# Editing a nanobody against a hotdog fold thioesterase

The starting design is a 120-residue nanobody (VHH) that sits across a helical, largely nonpolar face of a hotdog fold thioesterase from Actinomycetota. All structures and binding effects here come from computation rather than experiment.

Target sequence: MQEILSSSFGEGVPIVDEVTSDGVTVRYLVNERNARPGGTLSGPTMMMLADTAAWVAIMSRVGPELLAVTTSLTINFLRKPSISDLVAEATLDKLGRKLGVVSVRLYSSDTRDLVATSSVTYARPS

Starting nanobody: QVQLQESGGGLVQAGGSLRLSCAASGSSYTFLLMGWYRQAPGKQRELVAAIFINGIAHYANSVKGRFTISRDNAANTVYLQMNSLKPEDTAVYYCNVHQRVGFGGSENYWGQGTQVTVSS

Predicted structure:
């Protein structure tokens, strides 16, 4: 029962904290019930959050473009994240007719450490 | 499996109102984006309105000021309040939810549609 409730709370569900004309802040909830040593705050999780933050940054400006796809994502892992919420701050660098380019900085919420940086490019449908 | 059930369609006279609802089941999480699309006979499906998990909404120009989209995140339900209906609003209305999956992936789920008919 407890495990079911724990996996239902906050698991894999990012929260959009703020949307502005040039960026978004997205948070991935982590608590002691869903945190796991060596797994929960992995490289793939950080990539997924960066990709999601970039998607929100673009779609909040242009509305839903269901056929838009990520064409590249580059990420630098700088520090091991702490067991705390992971915060992605996305800045919309370019919004062209065919491409959206977003810079993302990832932080551990409790330490404020910059744990990763990313550049994400989306292809927009013509 | 995610399943979407639309309700609230029907026949209404021009100038009238309808409220559409779409409940999503089969998922334990809240969707980043929910919305309504419509398709009239012989036309392509078009966006009507979409709403992000945080409440930011987008509308097609043809419905701005007349339609209002809202969502109840706890119930995984999206609503479309349609006021000042016109005959050109006649269409099948489809619910859509959008989910990001893995890296770079997305899944879109569609309802079966509900008919809205606006008589002059």
């Amino acid at each position: 029962m407890q495990e079911i409730l724990s996996s239902s709370f906050g698991e894999g569900v990012p929260i959009v904290d703020e949307v502005t004309s040039d960026g978004v802040t997205v948070r991935y909830l982590v608590n002691e019930r869903n945190a796991r040593p060596g797994g929960t705050l992995s490289g793939p999780t950080m990539m997924m959050l960066a990709d999601t933050a970039a998607w929100v940054a673009i779609m909040s400006r242009v509305g839903p473009e269901l056929l838009a796809v990520t064409t590249s994502l580059t990420i630098n892992f700088l520090r091991k994240p702490s067991i705390s919420d992971l915060v992605a701050e996305a800045t919309l660098d370019k919004l062209g007719r065919k491409l959206g380019v977003v810079s993302v900085r990832l932080y551990s919420s409790d330490t404020r450490d910059l744990v990763a940086t990313s550049s994400v490019t989306y292809a927009r449908p013509s | 499996q995610v399943q979407l059930q639309e309700s609230g369609g029907g026949l209404v006279q021009a100038g009238g109102s309808l409220r559409l609802s779409c409940a999503a089941s089969g998922s334990s999480y809240t969707f980043l984006l929910m919305g309504w699309y419509r398709q009239a006979p012989g036309k392509q499906r078009e966006l009507v309105a979409a709403i992000f998990i945080n409440g930011i909404a987008h509308y097609a120009n043809s419905v701005k000021g007349r339609f209002t989209i809202s969502r109840d995140n706890a119930a995984n339900t999206v609503y479309l309040q349609m006021n000042s209906l016109k005959p050109e609003d006649t269409a099948v209305y489809y619910c859509n939810v959008h989910q990001r999956v893995g890296f770079g992936g997305s899944e879109n789920y569609w309802g079966q549609g509900t008919q809205v008919t606006v008589s002059s």

Numbering runs sequentially along each chain, with no antibody scheme. The nanobody's three CDR loops meet at target Trp55. CDR1 also touches target Val13, CDR2 covers Val16, Val19, Met59 and Ser60, and CDR3 reaches Met47 and Asp51. Framework residues lie against the target loop carrying Pro64 and Leu66.

## Step 1: p.Arg100Trp and p.Gly102Phe

In CDR3, Arg100 forms a salt bridge with target Asp51, hydrogen-bonds to Tyr122 and lies against Trp55. Nanobody Gly102 just grazes target Met48.

Together, these edits are predicted to impair binding severely. The variant has no reliable pose, so its contacts are unknown. Losing the charge and crowding in two rings are both plausible causes.

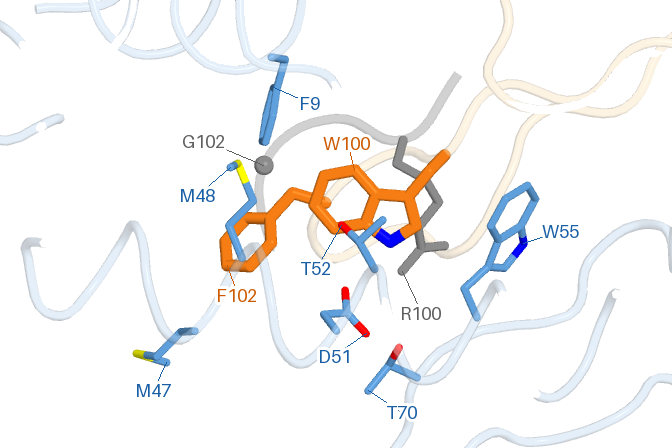
The p.Arg100Trp and p.Gly102Phe edits near target Met48, Asp51 and Trp55, with old side chains gray, new ones orange and target residues blue. The close-ups each come from a single predicted structure, whose polar contacts are dashed; the text follows the consensus of the predictions, so the two can differ.

## Step 2: p.Thr30Ile and p.Arg100Met

Thr30 in CDR1 only brushes target Val13, while Arg100 has its polar links to target Asp51 and Tyr122.

Predicted binding is impaired, and again the pose is uncertain. Methionine approaches arginine's length but cannot form a salt bridge, which may explain the loss, though p.Thr30Ile could contribute.

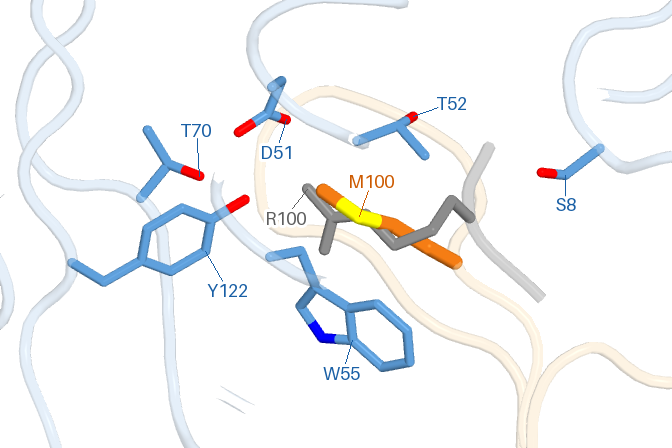
The p.Arg100Met edit with target Asp51, Trp55 and Tyr122.

## Step 3: p.Asn54Val and p.Phe103Ile

Asn54 in CDR2 rests on target Val16. Phe103 in CDR3 contacts target Met47, Asp51 and Leu73.

The pair is predicted to improve binding, and this variant becomes the current lead. Val54 touches target Val19 as well as Val16, while Ile103 settles against Pro44, Met47 and Met48. Nanobody His98 also picks up target Leu66. Both new side chains put branched hydrocarbon on nonpolar surface, a likely benefit, but neither can be credited separately.

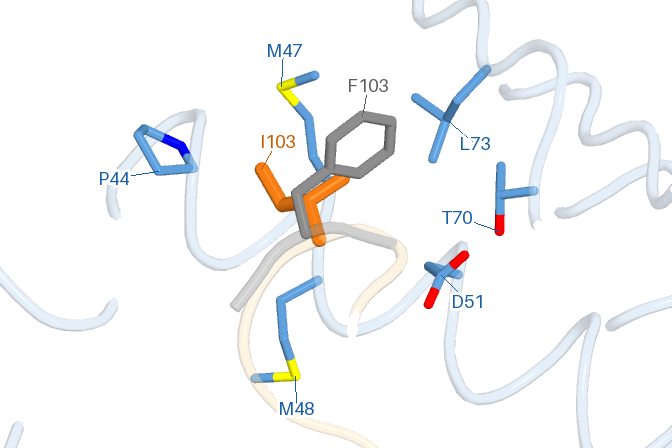
The p.Phe103Ile edit among target Pro44, Met47, Met48, Asp51 and Leu73.

## Step 4: p.Ser106Gly

Ser106 lies in CDR3 and has no lasting contact with the target.

This edit is predicted to improve binding, so it joins the current lead. Gly106 makes no steady contact either, but nanobody Ile53 now meets target Phe9 and nanobody Gln99 meets target Val13, while His98 lets go of target Leu66. Glycine allows backbone angles that serine disfavors, so the loop may seat itself more comfortably.

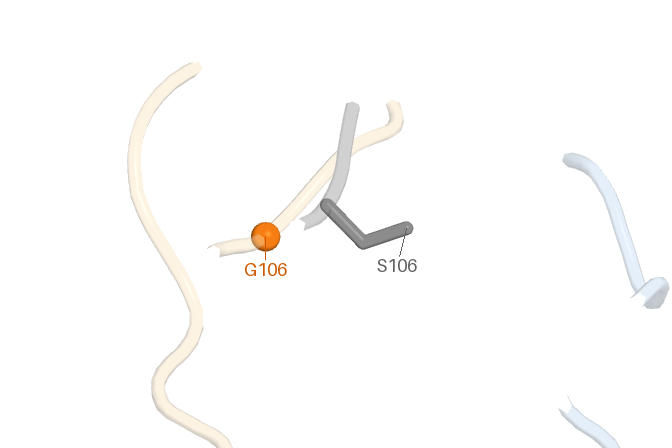
The p.Ser106Gly edit, with no target residue close enough to draw.

## Step 5: p.Ile56Tyr and p.His98Gly

Ile56 in CDR2 covers target Val19, and His98 in CDR3 leans on target Trp55.

The model predicts that binding is badly impaired, and it cannot place the variant with confidence. Glycine removes a ring from beside target Trp55, and tyrosine may be too bulky over Val19. Either could be responsible.

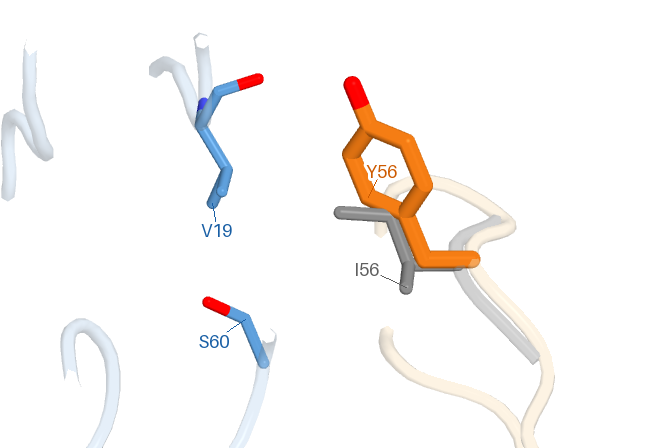
The p.Ile56Tyr edit near target Val19 and Ser60, with the variant laid onto the earlier design's pose.

## Step 6: p.Ala50His and p.Ile53Trp

Both positions are in CDR2. Ala50 sits against target Pro64, and Ile53 against target Phe9 and Val16.

Here the prediction is a large impairment of binding, with no dependable pose. Both replacements are considerably larger, so crowding at one or both sites is a reasonable guess.

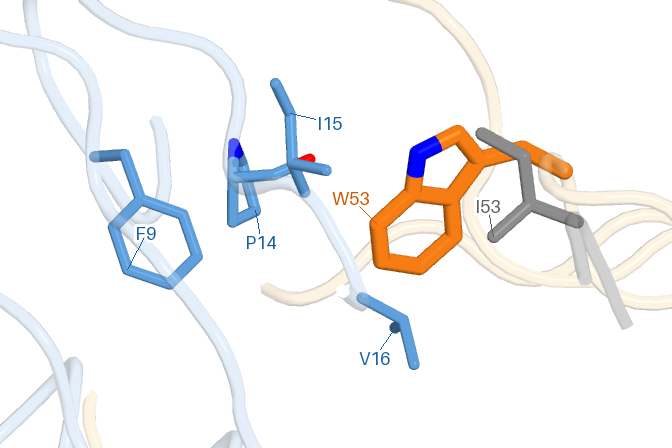
The p.Ile53Trp edit beside target Phe9, Pro14, Ile15 and Val16.

## Step 7: p.Leu32Ile and p.Gly102Ser

In the current lead, Leu32 of CDR1 touches target Trp55 and Val56. Gly102 of CDR3 skims target Met48.

Binding is predicted to improve, and both edits are carried forward. Ile32 keeps target Trp55 and trades Val56 for Val16. Ser102 lightly touches target Met48 and Asp51, and nanobody Ile53 loses target Phe9. Isoleucine's branching may fit better between strand and helix, or serine may steady CDR3. The pairing leaves that open.

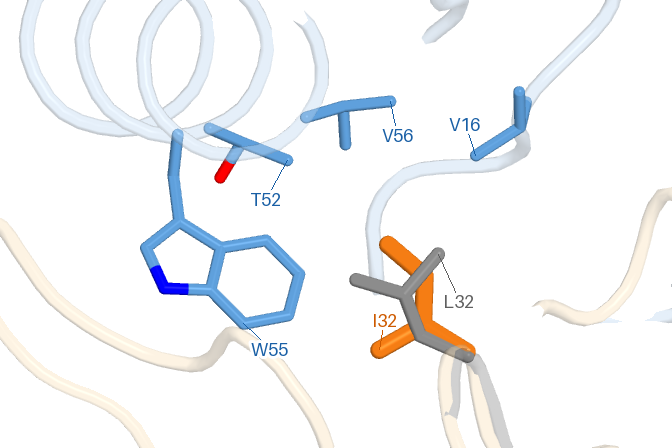
The p.Leu32Ile edit with target Val16, Thr52, Trp55 and Val56.

## Step 8: p.Tyr29Leu

Tyr29 in CDR1 rests against Val13, in a target loop.

Leucine here is predicted to impair binding. Leu29 has no persistent target contact, suggesting that being hydrophobic is not enough and that the ring's reach or flat shape matters.

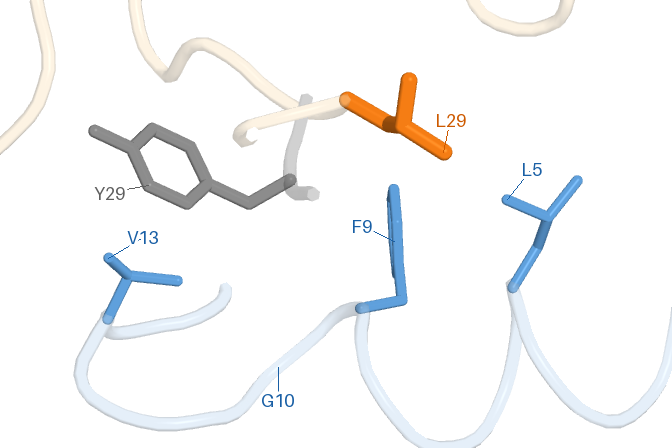
The p.Tyr29Leu edit near target Leu5, Phe9, Gly10 and Val13.

## Step 9: p.Thr30Ile and p.Ile56Gln

Thr30 in CDR1 now grazes target Ser8 and Phe9. Ile56 in CDR2 still covers target Val19.

Relative to the current lead, the pair impairs predicted binding. Ile30 has no steady contact. Gln56 keeps target Val19 and adds Ser60, hydrogen-bonding to its backbone. That bond may not repay the cost of stripping water from an amide, or the fault may lie with p.Thr30Ile.

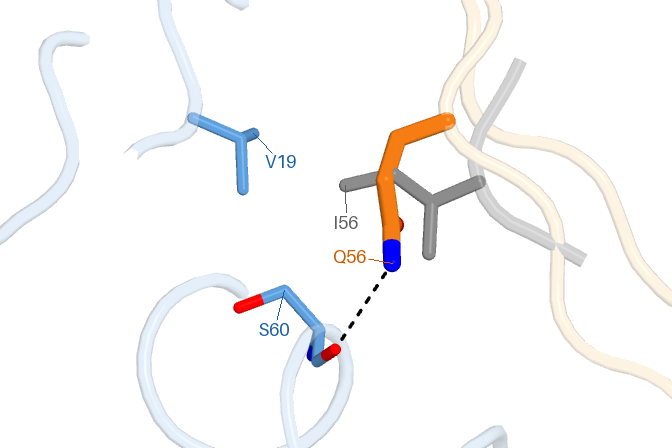
The p.Ile56Gln edit beside target Val19 and Ser60.

## Step 10: p.Arg100Ile and p.Gly104Tyr

Arg100 bonds to target Asp51 and Tyr122 and lies along Thr52 and Trp55. Further along CDR3, the backbone of Gly104 hydrogen-bonds to that same Asp51.

These edits are predicted to impair binding heavily. Ile100 retains target Thr52 and Trp55 but none of the polar bonds, and Tyr104 makes no lasting contact. Nanobody Phe52 also slips off target Trp55. Leaving the target's Asp51 carboxylate without these partners is probably costly.

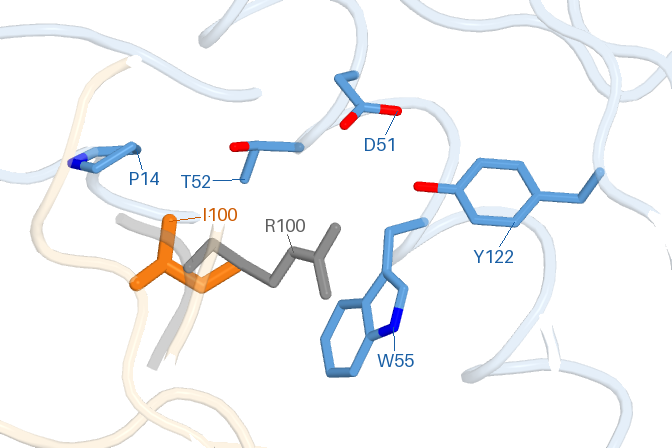
The p.Arg100Ile edit with target Asp51, Thr52, Trp55 and Tyr122.

## Step 11: p.Arg100Thr

This step changes only Arg100, which spans target Asp51, Thr52, Trp55 and Tyr122.

The edit is predicted to impair binding. Thr100 reaches only target Thr52, and nanobody Ile32 loses target Trp55. This isolates the arginine's value, which probably combines length with a charged, hydrogen-bonding tip. None of the uncharged replacements tried so far offers both.

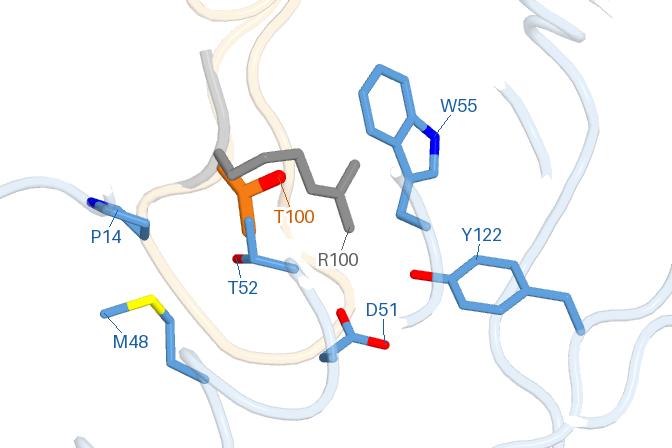
The p.Arg100Thr edit near target Asp51, Thr52, Trp55 and Tyr122.

## Step 12: p.His98Trp and p.Arg100Val

Both CDR3 residues flank target Trp55, and Arg100 also holds target Asp51 and Tyr122.

Computed binding is sharply impaired. Trp98 stays on target Trp55, while Val100 touches only Met48 and Thr52. Nanobody Phe52 gains target Val56, but Ile32 loses target Trp55. The missing salt bridge fits the earlier results, and the larger ring at nanobody position 98 may add strain.

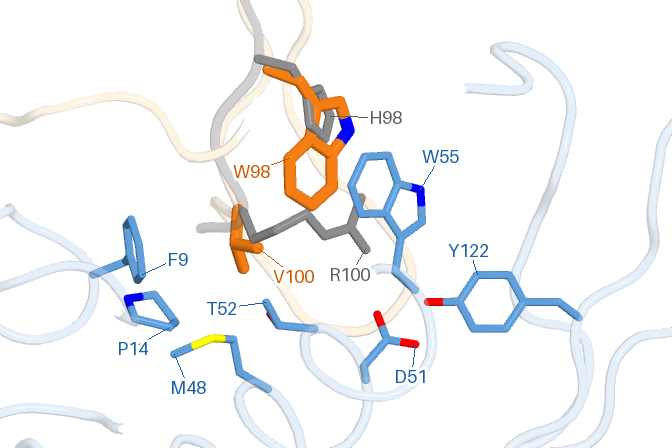
The p.His98Trp and p.Arg100Val edits around target Met48, Asp51, Thr52 and Trp55.

## Step 13: p.Ile103Leu

Ile103 in CDR3 nestles against target Pro44, Met47 and Met48.

Predicted binding is essentially unchanged, and the current lead keeps isoleucine. Leu103 contacts target Met47 and Asp51 instead. This helical patch appears to tolerate either arrangement of a medium aliphatic side chain.

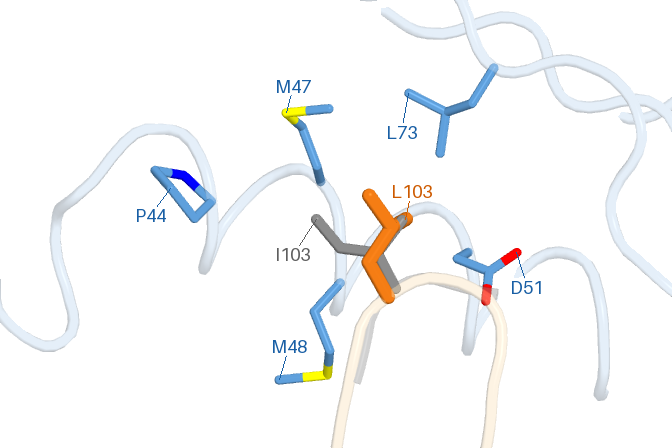
The p.Ile103Leu edit with target Pro44, Met47, Met48 and Asp51.

## Step 14: p.Phe52Ile

The ring of Phe52 in CDR2 lies across target Trp55, Met59 and Ser60.

On its own, this edit is predicted to impair binding greatly. Ile52 keeps only target Met59. Nanobody Leu33 also comes to touch that methionine, while Arg100 loses target Thr52. A broad aromatic face probably covers this stretch of helix in a way isoleucine cannot.

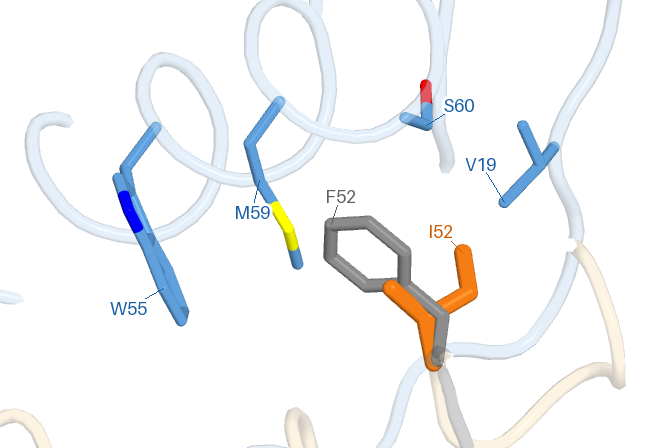
The p.Phe52Ile edit near target Val19, Trp55, Met59 and Ser60.

## Step 15: p.Tyr29Thr and p.Gly55Ala

Tyr29 in CDR1 contacts target Val13, whereas Gly55 in CDR2 has no steady partner on the target.

A large impairment of binding is predicted. Thr29 still touches target Val13, Ala55 makes no lasting contact, and nanobody Gln99 loses target Val13. These modest shifts do not explain so large a drop. The missing ring may matter, as in step 8, or the CDR2 turn may need glycine's flexibility.

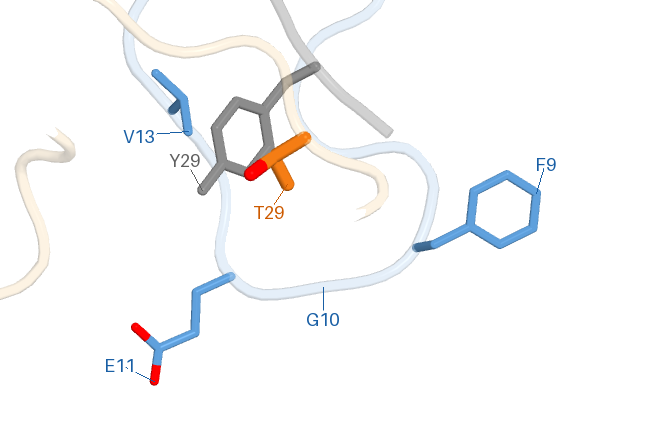
The p.Tyr29Thr edit beside target Phe9, Gly10, Glu11 and Val13.

## The resulting design

The best design overall is the lead from step 7, carrying p.Leu32Ile, p.Asn54Val, p.Gly102Ser, p.Phe103Ile and p.Ser106Gly. It is predicted to bind far better than the start, and its interface is modelled with confidence.

Final nanobody: QVQLQESGGGLVQAGGSLRLSCAASGSSYTFILMGWYRQAPGKQRELVAAIFIVGIAHYANSVKGRFTISRDNAANTVYLQMNSLKPEDTAVYYCNVHQRVSIGGGENYWGQGTQVTVSS

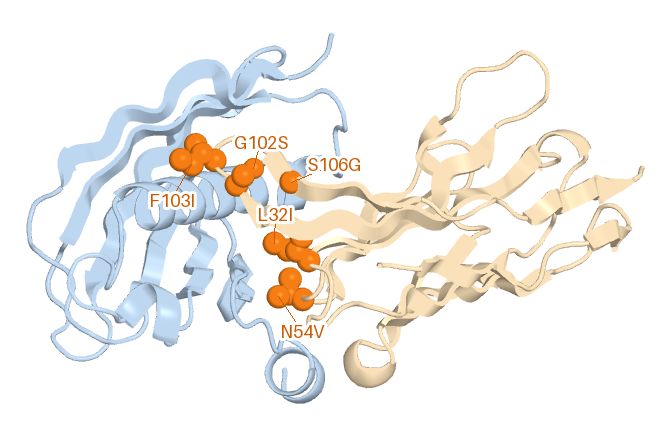
The whole final complex, with the target pale blue, the nanobody pale orange and side chains that differ from the start as orange spheres.

## What this target wants from a binder

The predictions favor a nonpolar cluster around target Trp55, supplied by nanobody Ile32, Leu33, Phe52 and His98, with the aromatic ring at position 52 especially valuable. Beside it, they favor Arg100 bridging target Asp51 and Tyr122, with the Gly104 backbone also bonding to Asp51.

At the edges, the favored designs place Tyr29 on target Val13, aliphatic residues at nanobody positions 53, 54 and 56 near target Val16 and Val19, and isoleucine or leucine at 103 on target Met47. Glycine is preferred to serine at nanobody position 106. His58 and the framework contacts with target Pro64 and Leu66 are present in the final design but untested by edits.

The predictions argue against replacing Arg100 with an uncharged residue or giving up the rings of Phe52 and Tyr29. Introducing bulky aromatics also looks risky, although every such edit here comes paired with another.